# Fitting an antibody to the strands of a YceI-like protein

How does an antibody grip a surface where greasy side chains sit among charged ones? This site on a YceI-like domain-containing protein from Arcicella is mostly β-strand, with isoleucine, phenylalanine and methionine interspersed among lysines and acids. A binder has to cover the nonpolar patches while leaving the charges a partner or access to water.

Target sequence: MKKILLLLLTLSALESLYGQKIYISKSSSVKLFSEAPLEDISTNNKSSKLIIDFEKQEIAVKIPMNKFVFPNKLMETHFKESYAESTIYPYATFKGFFNKKVDLTKSANISISATGMLNIHGVTKMEIIEGRLVIDPNKRTIIIDSNFRVKLDDFDMKVPKVLSYKIAENVEVTTHFVLTPILGELNGTNHLTQNTQY

Starting antibody Fv: VH: QVQLQQSGPELVKPGASVKMSCKASGYASLLDGLGWVKQRTGQGLEWIGEINPGLDYTYYNEKFKDKATLTADKSSNTAYMQLSSLTSEDSAVYFCARKSFSLWGSLAYWGQGTTVTVSS VL: DIELTQSPASLSASVGETVTITCRASGNVKDFLAWYQQKQGKSPQLLVYKASNLADGVPSRFSGSGSGTQYSLKINSLQPEDFGSYYCQHSKNEGSITFGGGTKLEIK

In silico complex, binder last:
């Protein structure tokens, strides 16, 4: 009786793990690029979080604005203080719905688009963001890539006159997120995040 | 259909703490937050803050950051608010409400409220 | 932070009348504004979201309008069940919610 009950409990847990439709980013890269007459400007943010629900077709991204790393520390300070005002607006966010129902059991490399609210510098704008989804069911890993452009003026981010020739008003955004199942985040690979389970 | 069920009324002494709950049933969304609203007798509505367990963040109105603590049990769809160092100013009805992404941050669903009475 | 100033603070009207409640924002809220009805002893209920969209189940005699810093809730052909308090609300996606001070609507 005890062995049969234990086996049934373990089978139920295994079924829950295989049925999970919610993935969370294990690693992230959000790169900003701005072409400038004297020098191209590039920065990276590796501290962003993405979560996606493939059943409900929901996606959410949170980008800590104070975690963008610039090669030039003076420019990094100007970005945080003058452009982003990251003390007042600590995060950029995207929340939305993507356009395809996805079979997580099959390898795939597909285009998707998400329609949602992009919030930068306290300004919200409806956007359609195109991306690519790569599914590896054997590793239980999903990669999401996107490339899009942001006009700083659309988000009330004024380019200071002294820096106007160094950072264009159009910024190219390139994202790369590696995702694992949220239950696997708790149980897989020996890293348990006890208080952030969902 | 989403429903929010709050814990029952509390009668507490000054200086104590109280912890109340808000359990959601029905459809849950990663994009929605669960907010808390204070209303004193004959007064308007005050925003306390919100928690989004899906995105792992909590936001507090500055007025309440030293008064309220928001937590959640993600597996049971239950949120909690603890109020500390209670005074008569904390006597109020406290509502939980779902902040709906698809309704542009509107509070689409409300709990029935928890009445807290602080008396000596 | 955005402040919402609601007027009037109280209002008396008869059944069948049309009333308008206004909400002024201290800055441009870009139509992220909602309206709620609260009857005595009850929870608030959503009436209007995104300035002008009626929530499900709300009678068509309610309407929201406005833009920028000026918003209004209009109730046509007032019914006995419409008395209570009305609140406007502004919400940021990842930020604070702000409520107006409320308008108490009393039926004559």
């Amino acid at each position: 009786m005890k062995k049969i009950l234990l086996l049934l409990l373990t089978l139920s847990a295994l079924e829950s793990l295989y049925g999970q439709k919610i993935y969370i980013s294990k690693s992230s890269s959000v790169k900003l690029f701005s072409e400038a007459p004297l020098e191209d400007i590039s920065t990276n943010n590796k501290s962003s979080k993405l979560i996606i629900d493939f059943e409900k077709q929901e996606i959410a991204v949170k980008i800590p604005m104070n975690k963008f790393v610039f090669p030039n520390k003076l420019m990094e300070t100007h970005f945080k203080e003058s452009y982003a005002e990251s003390t007042i607006y600590p995060y950029a966010t995207f929340k939305g719905f993507f356009n395809k129902k996805v079979d997580l059991t099959k390898s795939a490399n597909i285009s998707i688009s998400a329609t949602g609210m992009l919030n930068i510098h306290g300004v919200t704008k409806m956007e359609i963001i195109e991306g690519r989804l790569v599914i590896d069911p054997n590793k239980r890993t999903i990669i999401i890539d996107s490339n899009f452009r942001v006009k700083l003026d659309d988000f009330d981010m004024k380019v200071p006159k002294v820096l106007s020739y160094k950072i264009a008003e159009n910024v190219e955004v390139t994202t790369h997120f590696v995702l694992t199942p949220i239950l696997g985040e708790l149980n897989g690979t020996n890293h348990l995040t006890q208080n952030t389970q969902y | 259909q989403v429903q929010l069920q709050q814990s029952g009324p509390e009668l507490v002494k000054p200086g104590a703490s109280v912890k109340m709950s808000c359990k959601a049933s029905g459809y849950a969304s990663l994009l929605d937050g669960l907010g808390w609203v204070k209303q004193r007798t004959g007064q308007g509505l005050e925003w306390i803050g919100e928690i989004n367990p899906g995105l792992d963040y909590t936001y507090y109105n500055e007025k309440f950051k030293d008064k309220a603590t928001l937590t959640a049990d993600k597996s049971s769809n239950t949120a909690y608010m603890q109020l500390s160092s209670l005074t008569s100013e904390d006597s109020a009805v406290y509502f939980c409400a779902r902040k709906s992404f698809s309704l542009w941050g509107s509070l689409a669903y409300w709990g029935q409220g928890t009445t807290v009475t602080v008396s000596s | 932070d955005i402040e919402l100033t609601q007027s009037p603070a109280s209002l008396s009207a008869s059944v069948g009348e049309t009333v308008t409640i206004t909400c002024r924002a201290s800055g441009n809220v870009k139509d992220f504004l909602a309206w709620y009805q609260q009857k005595q002893g009850k929870s608030p209920q959503l009436l209007v979201y995104k300035a002008s969209n009626l929530a499900d189940g709300v009678p068509s005699r309610f309407s929201g309008s406005g833009s920028g810093t000026q918003y209004s809730l209009k109730i046509n052909s007032l019914q006995p069940e419409d008395f209570g308090s009305y609140y406007c609300q502004h919400s940021k996606n990842e930020g604070s919610i702000t409520f107006g001070g409320g308008t108490k609507l009393e039926i004559k």

Numbering is sequential along each chain, and antibody residues are labelled heavy or light. All structures and binding effects here come from computation, not experiment. Each mutant is compared with the baseline, the best design so far.

## 1. Heavy A28T

Problem: What does heavy A28T do in CDR-H1?

Solution: The prediction is essentially unchanged, and alanine stays. Both residues hydrogen-bond to target K56 through their backbone, which probably explains why the side chain matters little.

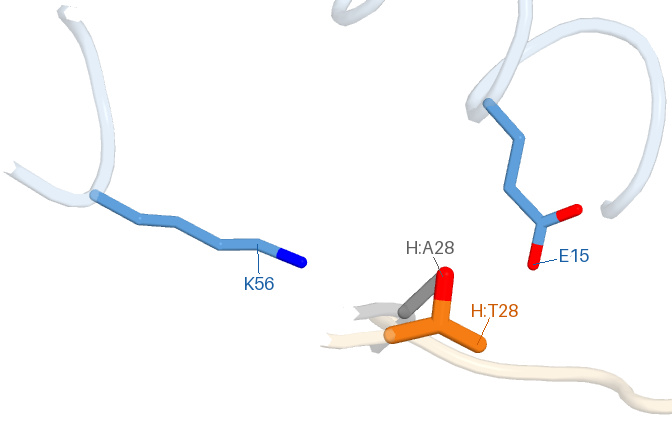
Heavy A28T near target E15 and K56, with the old binder overlaid on the new pose (old side chain gray, new orange, target residues blue). Only one of the repeated predictions is pictured each time, with dashes for its possible hydrogen bonds; the text goes by what most predictions agree on, which may be fewer bonds.

## 2. Heavy Y57W

Problem: How does a larger ring, heavy Y57W, fare in CDR-H2?

Solution: It comes out about level in the prediction and is not kept. Tyrosine only grazes target K62 and K95, whereas tryptophan rests against target T93. Heavy L31 and P53 also pick up contacts, without a clear net benefit.

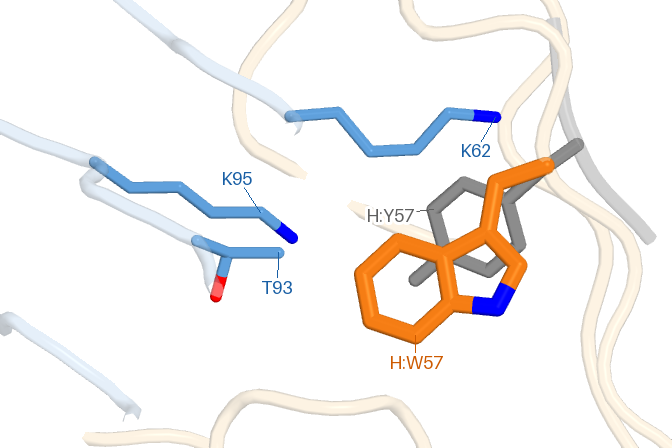
Heavy Y57W with target K62, T93 and K95.

## 3. Heavy L30I

Problem: Does swapping isomers with heavy L30I matter in CDR-H1?

Solution: The mutation is computed to be favorable and enters the baseline. Leucine touches target I51 and makes a backbone hydrogen bond to target E58. Isoleucine keeps both and also lies against target I52, D53 and E58 as the antibody shifts. Branching closer to the backbone seems to fit this stretch of strand better.

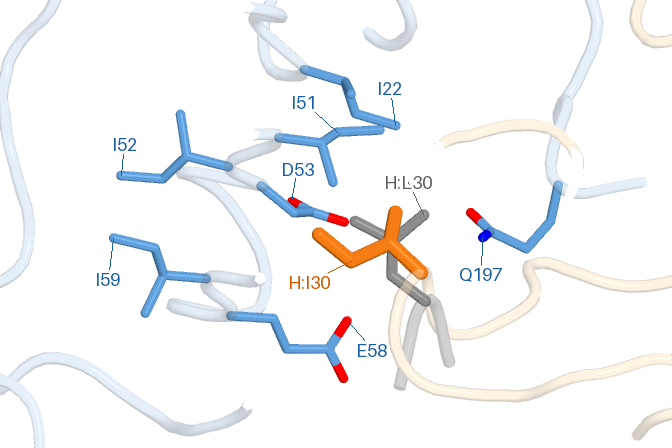
Heavy L30I among target I51, I52, D53 and E58.

## 4. Heavy L31Y and L34F

Problem: What follows from putting aromatics in CDR-H1 with heavy L31Y and L34F?

Solution: A large predicted loss follows, so both leucines stay. Heavy L31 nestles against target E58, K95 and F97, while heavy L34 merely brushes target Y198. The mutant has no reliably modelled complex. Crowding is plausible, but neither ring can be singled out.

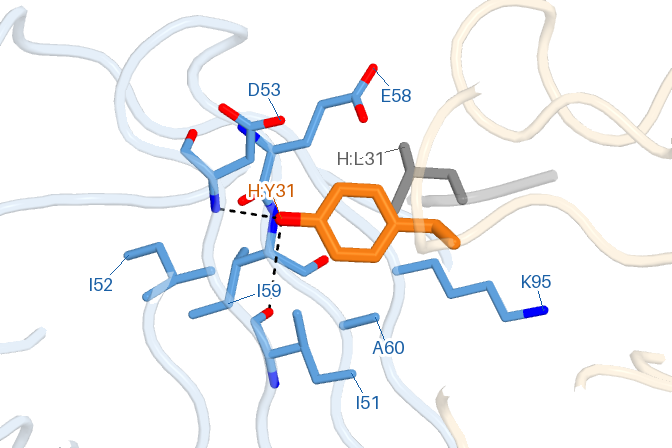
Heavy L31Y near target I51, E58, A60 and K95.

## 5. Heavy F101W

Problem: What is the effect of heavy F101W in CDR-H3?

Solution: Predicted binding hardly moves, and the baseline stands. Phenylalanine covers target K95, F97 and M117. Tryptophan does too, adding target G96 and a hydrogen bond to the K95 backbone. Such a bond may only repay the cost of taking the indole NH out of water.

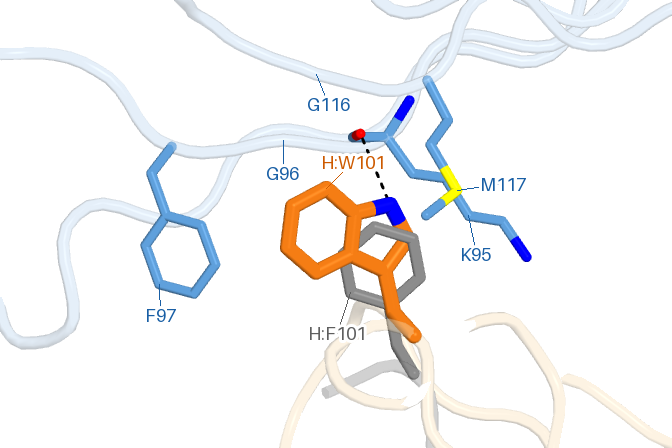
Heavy F101W with target K95, G96, F97 and M117.

## 6. Heavy S29T

Problem: Does the extra methyl of heavy S29T change anything in CDR-H1?

Solution: The prediction is a draw, so serine remains. Both residues hydrogen-bond to target E58, suggesting that their shared hydroxyl is what counts. The antibody shifts, gaining and losing contacts elsewhere.

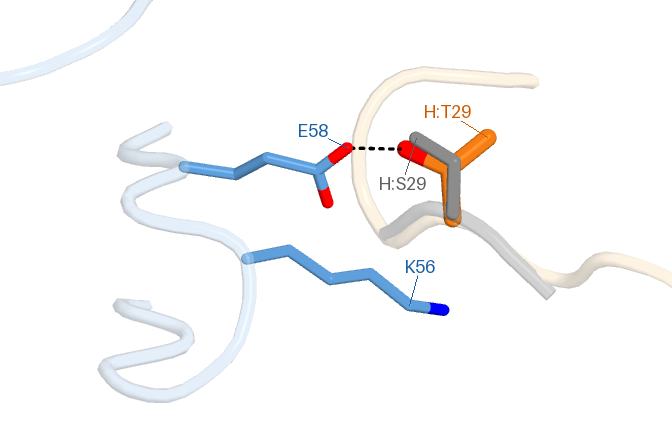
Heavy S29T beside target K56 and E58.

## 7. Heavy Y27N and L55G

Problem: How do smaller residues, heavy Y27N in CDR-H1 and L55G in CDR-H2, perform?

Solution: The pair comes out far behind in the prediction and is dropped. Heavy Y27 lies against target I22 and K56 and hydrogen-bonds to target D53, while heavy L55 covers target I51 and A60. No dependable bound structure emerges for the mutant. Lost nonpolar surface is a likely cause, though each mutation's share is unknown.

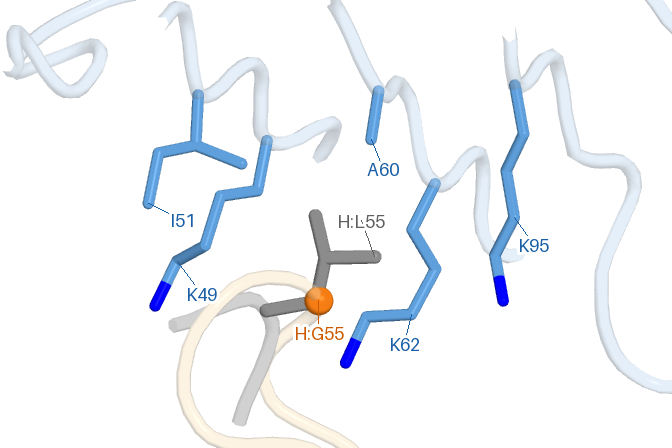
Heavy L55G overlaid on the earlier design's pose, near target I51, A60 and K62.

## 8. Heavy F101I and light N93R

Problem: What happens when heavy F101I in CDR-H3 joins light N93R in CDR-L3?

Solution: This mutant is expected to be a stronger binder and becomes the baseline. Isoleucine keeps phenylalanine's contacts with target K95 and M117 but gives up F97. Light N93 only skims the target, whereas arginine forms a salt bridge with target D156, hydrogen-bonds to the target H121 backbone and leans on target V123.

The antibody shifts, and light E94 loses its salt bridge to target K95. Arginine's long reach is an appealing explanation for the predicted gain, but neither mutation is tested alone.

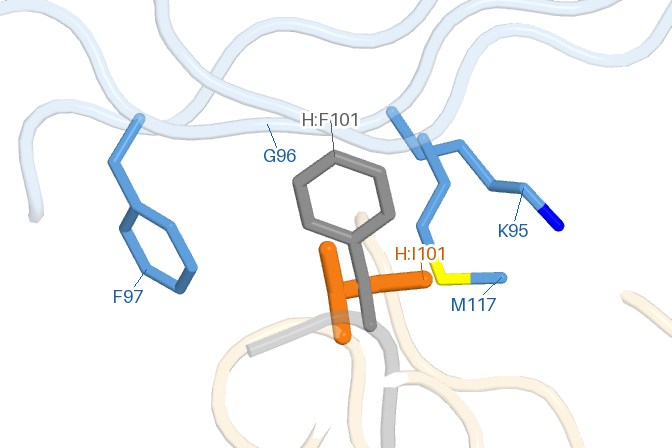
Heavy F101I near target K95, F97 and M117, with the old binder overlaid on the new pose.

## 9. Light E94I

Problem: What does replacing a charge through light E94I do in CDR-L3?

Solution: It is computed to be strongly unfavorable, and glutamate stays. Light E94 sits against target G122, and their backbones hydrogen-bond. The mutant yields no trustworthy complex. Isoleucine could make the same bond in principle, so the contacts leave the cause open; its branching or greasiness may not suit this loop.

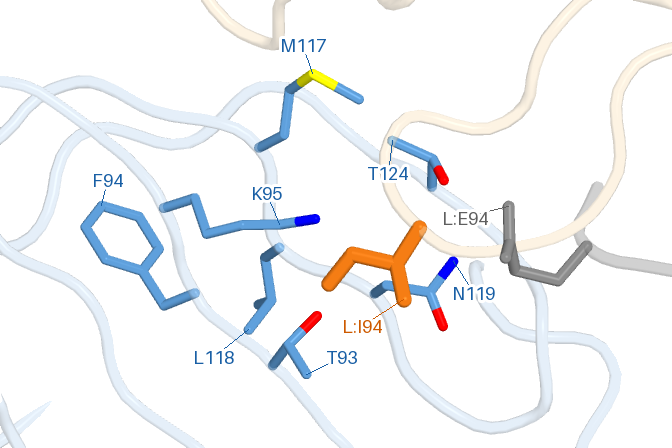
Light E94I overlaid on the earlier design's pose, near target T93, K95 and N119.

## 10. Heavy N52W

Problem: How does heavy N52W play out in CDR-H2?

Solution: The result is a large predicted loss, and asparagine is retained. It scarcely reaches target K95, while tryptophan presses against it. However, heavy K74 loses contact with target Y198, and light E94 with target G122. The ring may gain its local contact by unsettling the wider fit.

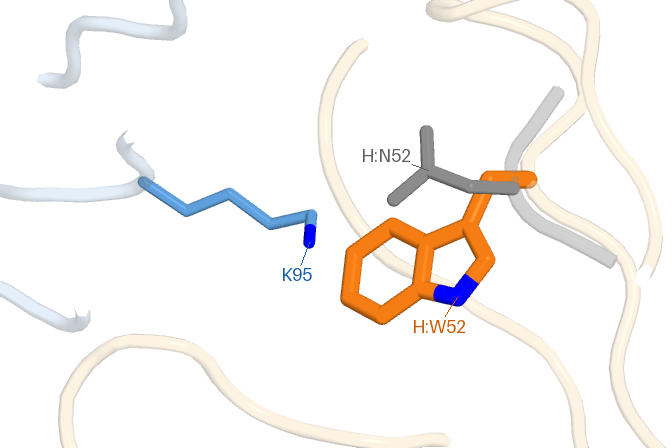
Heavy N52W beside target K95.

## 11. Heavy L55F and light K92Y

Problem: What comes of combining heavy L55F in CDR-H2 with light K92Y in CDR-L3?

Solution: The mutant is expected to be a much weaker binder and is set aside. Heavy L55 spans target A60, V61, K62, T93 and K95; phenylalanine trades the last two for I51. Nearby heavy Y57 loses its hold on target K62, T93 and K95. Light Y92 keeps lysine's backbone pairing with target T124 and adds contact with target V123. The disruption appears to center on CDR-H2, but this pair cannot establish that.

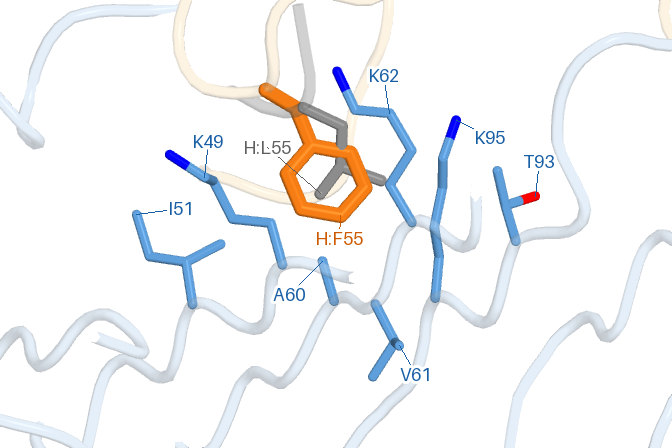
Heavy L55F among target I51, A60, K62, T93 and K95.

## 12. Heavy L55F

Problem: What does heavy L55F do alone?

Solution: It comes out behind in the prediction, though less than the pair does, and leucine stays. The ring again reaches target I51 and leaves T93, while heavy Y57 loses contact with target K62, Y91 and T93. Phenylalanine apparently fits this space less well and disturbs its neighbor.

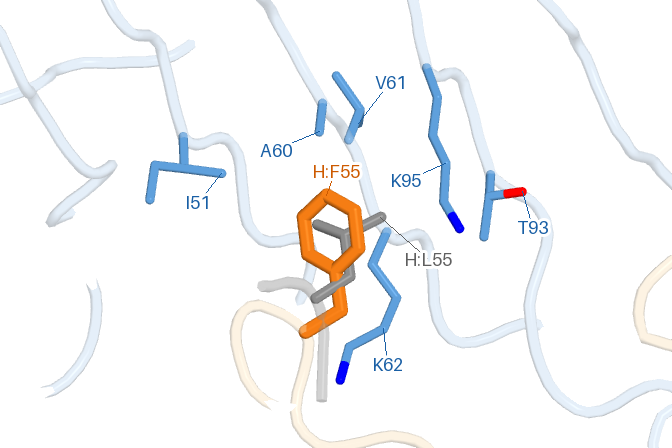
Heavy L55F with target I51, A60, V61, K62, T93 and K95.

## 13. Heavy N52K and S102T

Problem: How do heavy N52K in CDR-H2 and S102T in CDR-H3 fare together?

Solution: They are computed to be very unfavorable, and neither is kept. Heavy N52 lies at the fringe of target K95, and heavy S102 touches target F97. The mutant has no credible modelled complex. Like tryptophan, lysine may be too large at heavy 52, and it could also repel target K95. The threonine's part is unresolved.

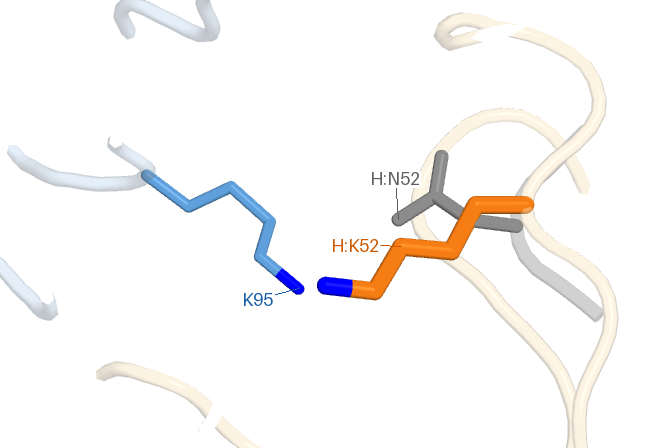
Heavy N52K overlaid on the earlier design's pose, beside target K95.

## 14. Light K92F

Problem: What does light K92F change in CDR-L3?

Solution: Predicted binding is about the same, so lysine remains. Phenylalanine leans on target V123 in place of T124 but preserves the backbone pairing with T124, which may explain the tolerance. Light E94 regains its salt bridge to target K95, while light R93 loses contact with target V123.

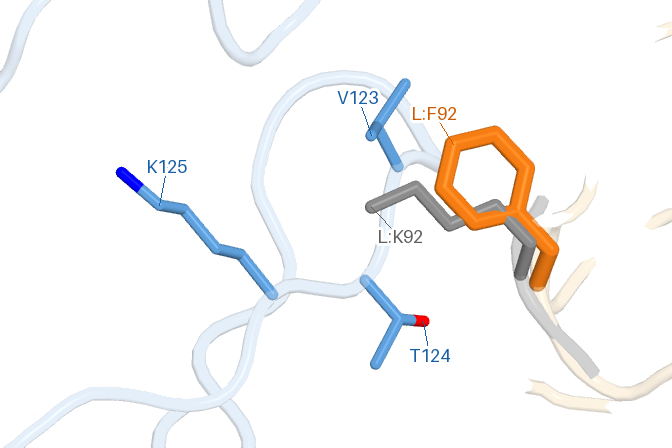
Light K92F with target V123, T124 and K125.

## What this target wants

The best design is mutant 8, carrying heavy L30I, heavy F101I and light N93R. It comes out far ahead of the start in the prediction, with a confidently modelled interface.

Final sequence: VH: QVQLQQSGPELVKPGASVKMSCKASGYASILDGLGWVKQRTGQGLEWIGEINPGLDYTYYNEKFKDKATLTADKSSNTAYMQLSSLTSEDSAVYFCARKSISLWGSLAYWGQGTTVTVSS VL: DIELTQSPASLSASVGETVTITCRASGNVKDFLAWYQQKQGKSPQLLVYKASNLADGVPSRFSGSGSGTQYSLKINSLQPEDFGSYYCQHSKREGSITFGGGTKLEIK

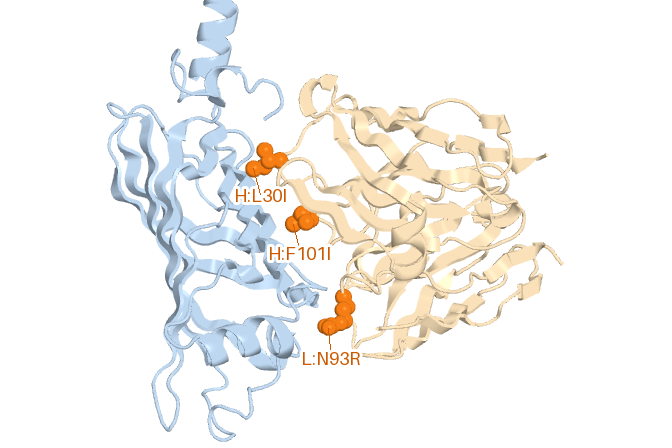
The final complex, with the target pale blue, the binder pale orange and side chains that differ from the start as orange spheres.

The predictions favor medium-sized aliphatic side chains on the strands: heavy I30 against target I51 and I52, heavy L31 across target K95 to F97, and heavy L55 over target A60 to K62. Heavy 101 accepts varied hydrophobic residues against target K95 and M117. The aromatics heavy Y27, Y57, W104 and light F32 extend this coverage.

The favored polar arrangement places a hydroxyl at heavy 29 toward target E58 and, with isoleucine at heavy 101, an arginine at light 93 toward target D156. Light 92 and 94 pair their backbones with target T124 and G122. The former tolerates phenylalanine, while the latter favors glutamate over isoleucine.

The predictions argue against bulk at heavy 52, phenylalanine at heavy 55, enlarging heavy 31 and 34 together, and shrinking heavy 27 and 55 together. On this surface, a new contact needs to be weighed against what it does to the rest of the fit.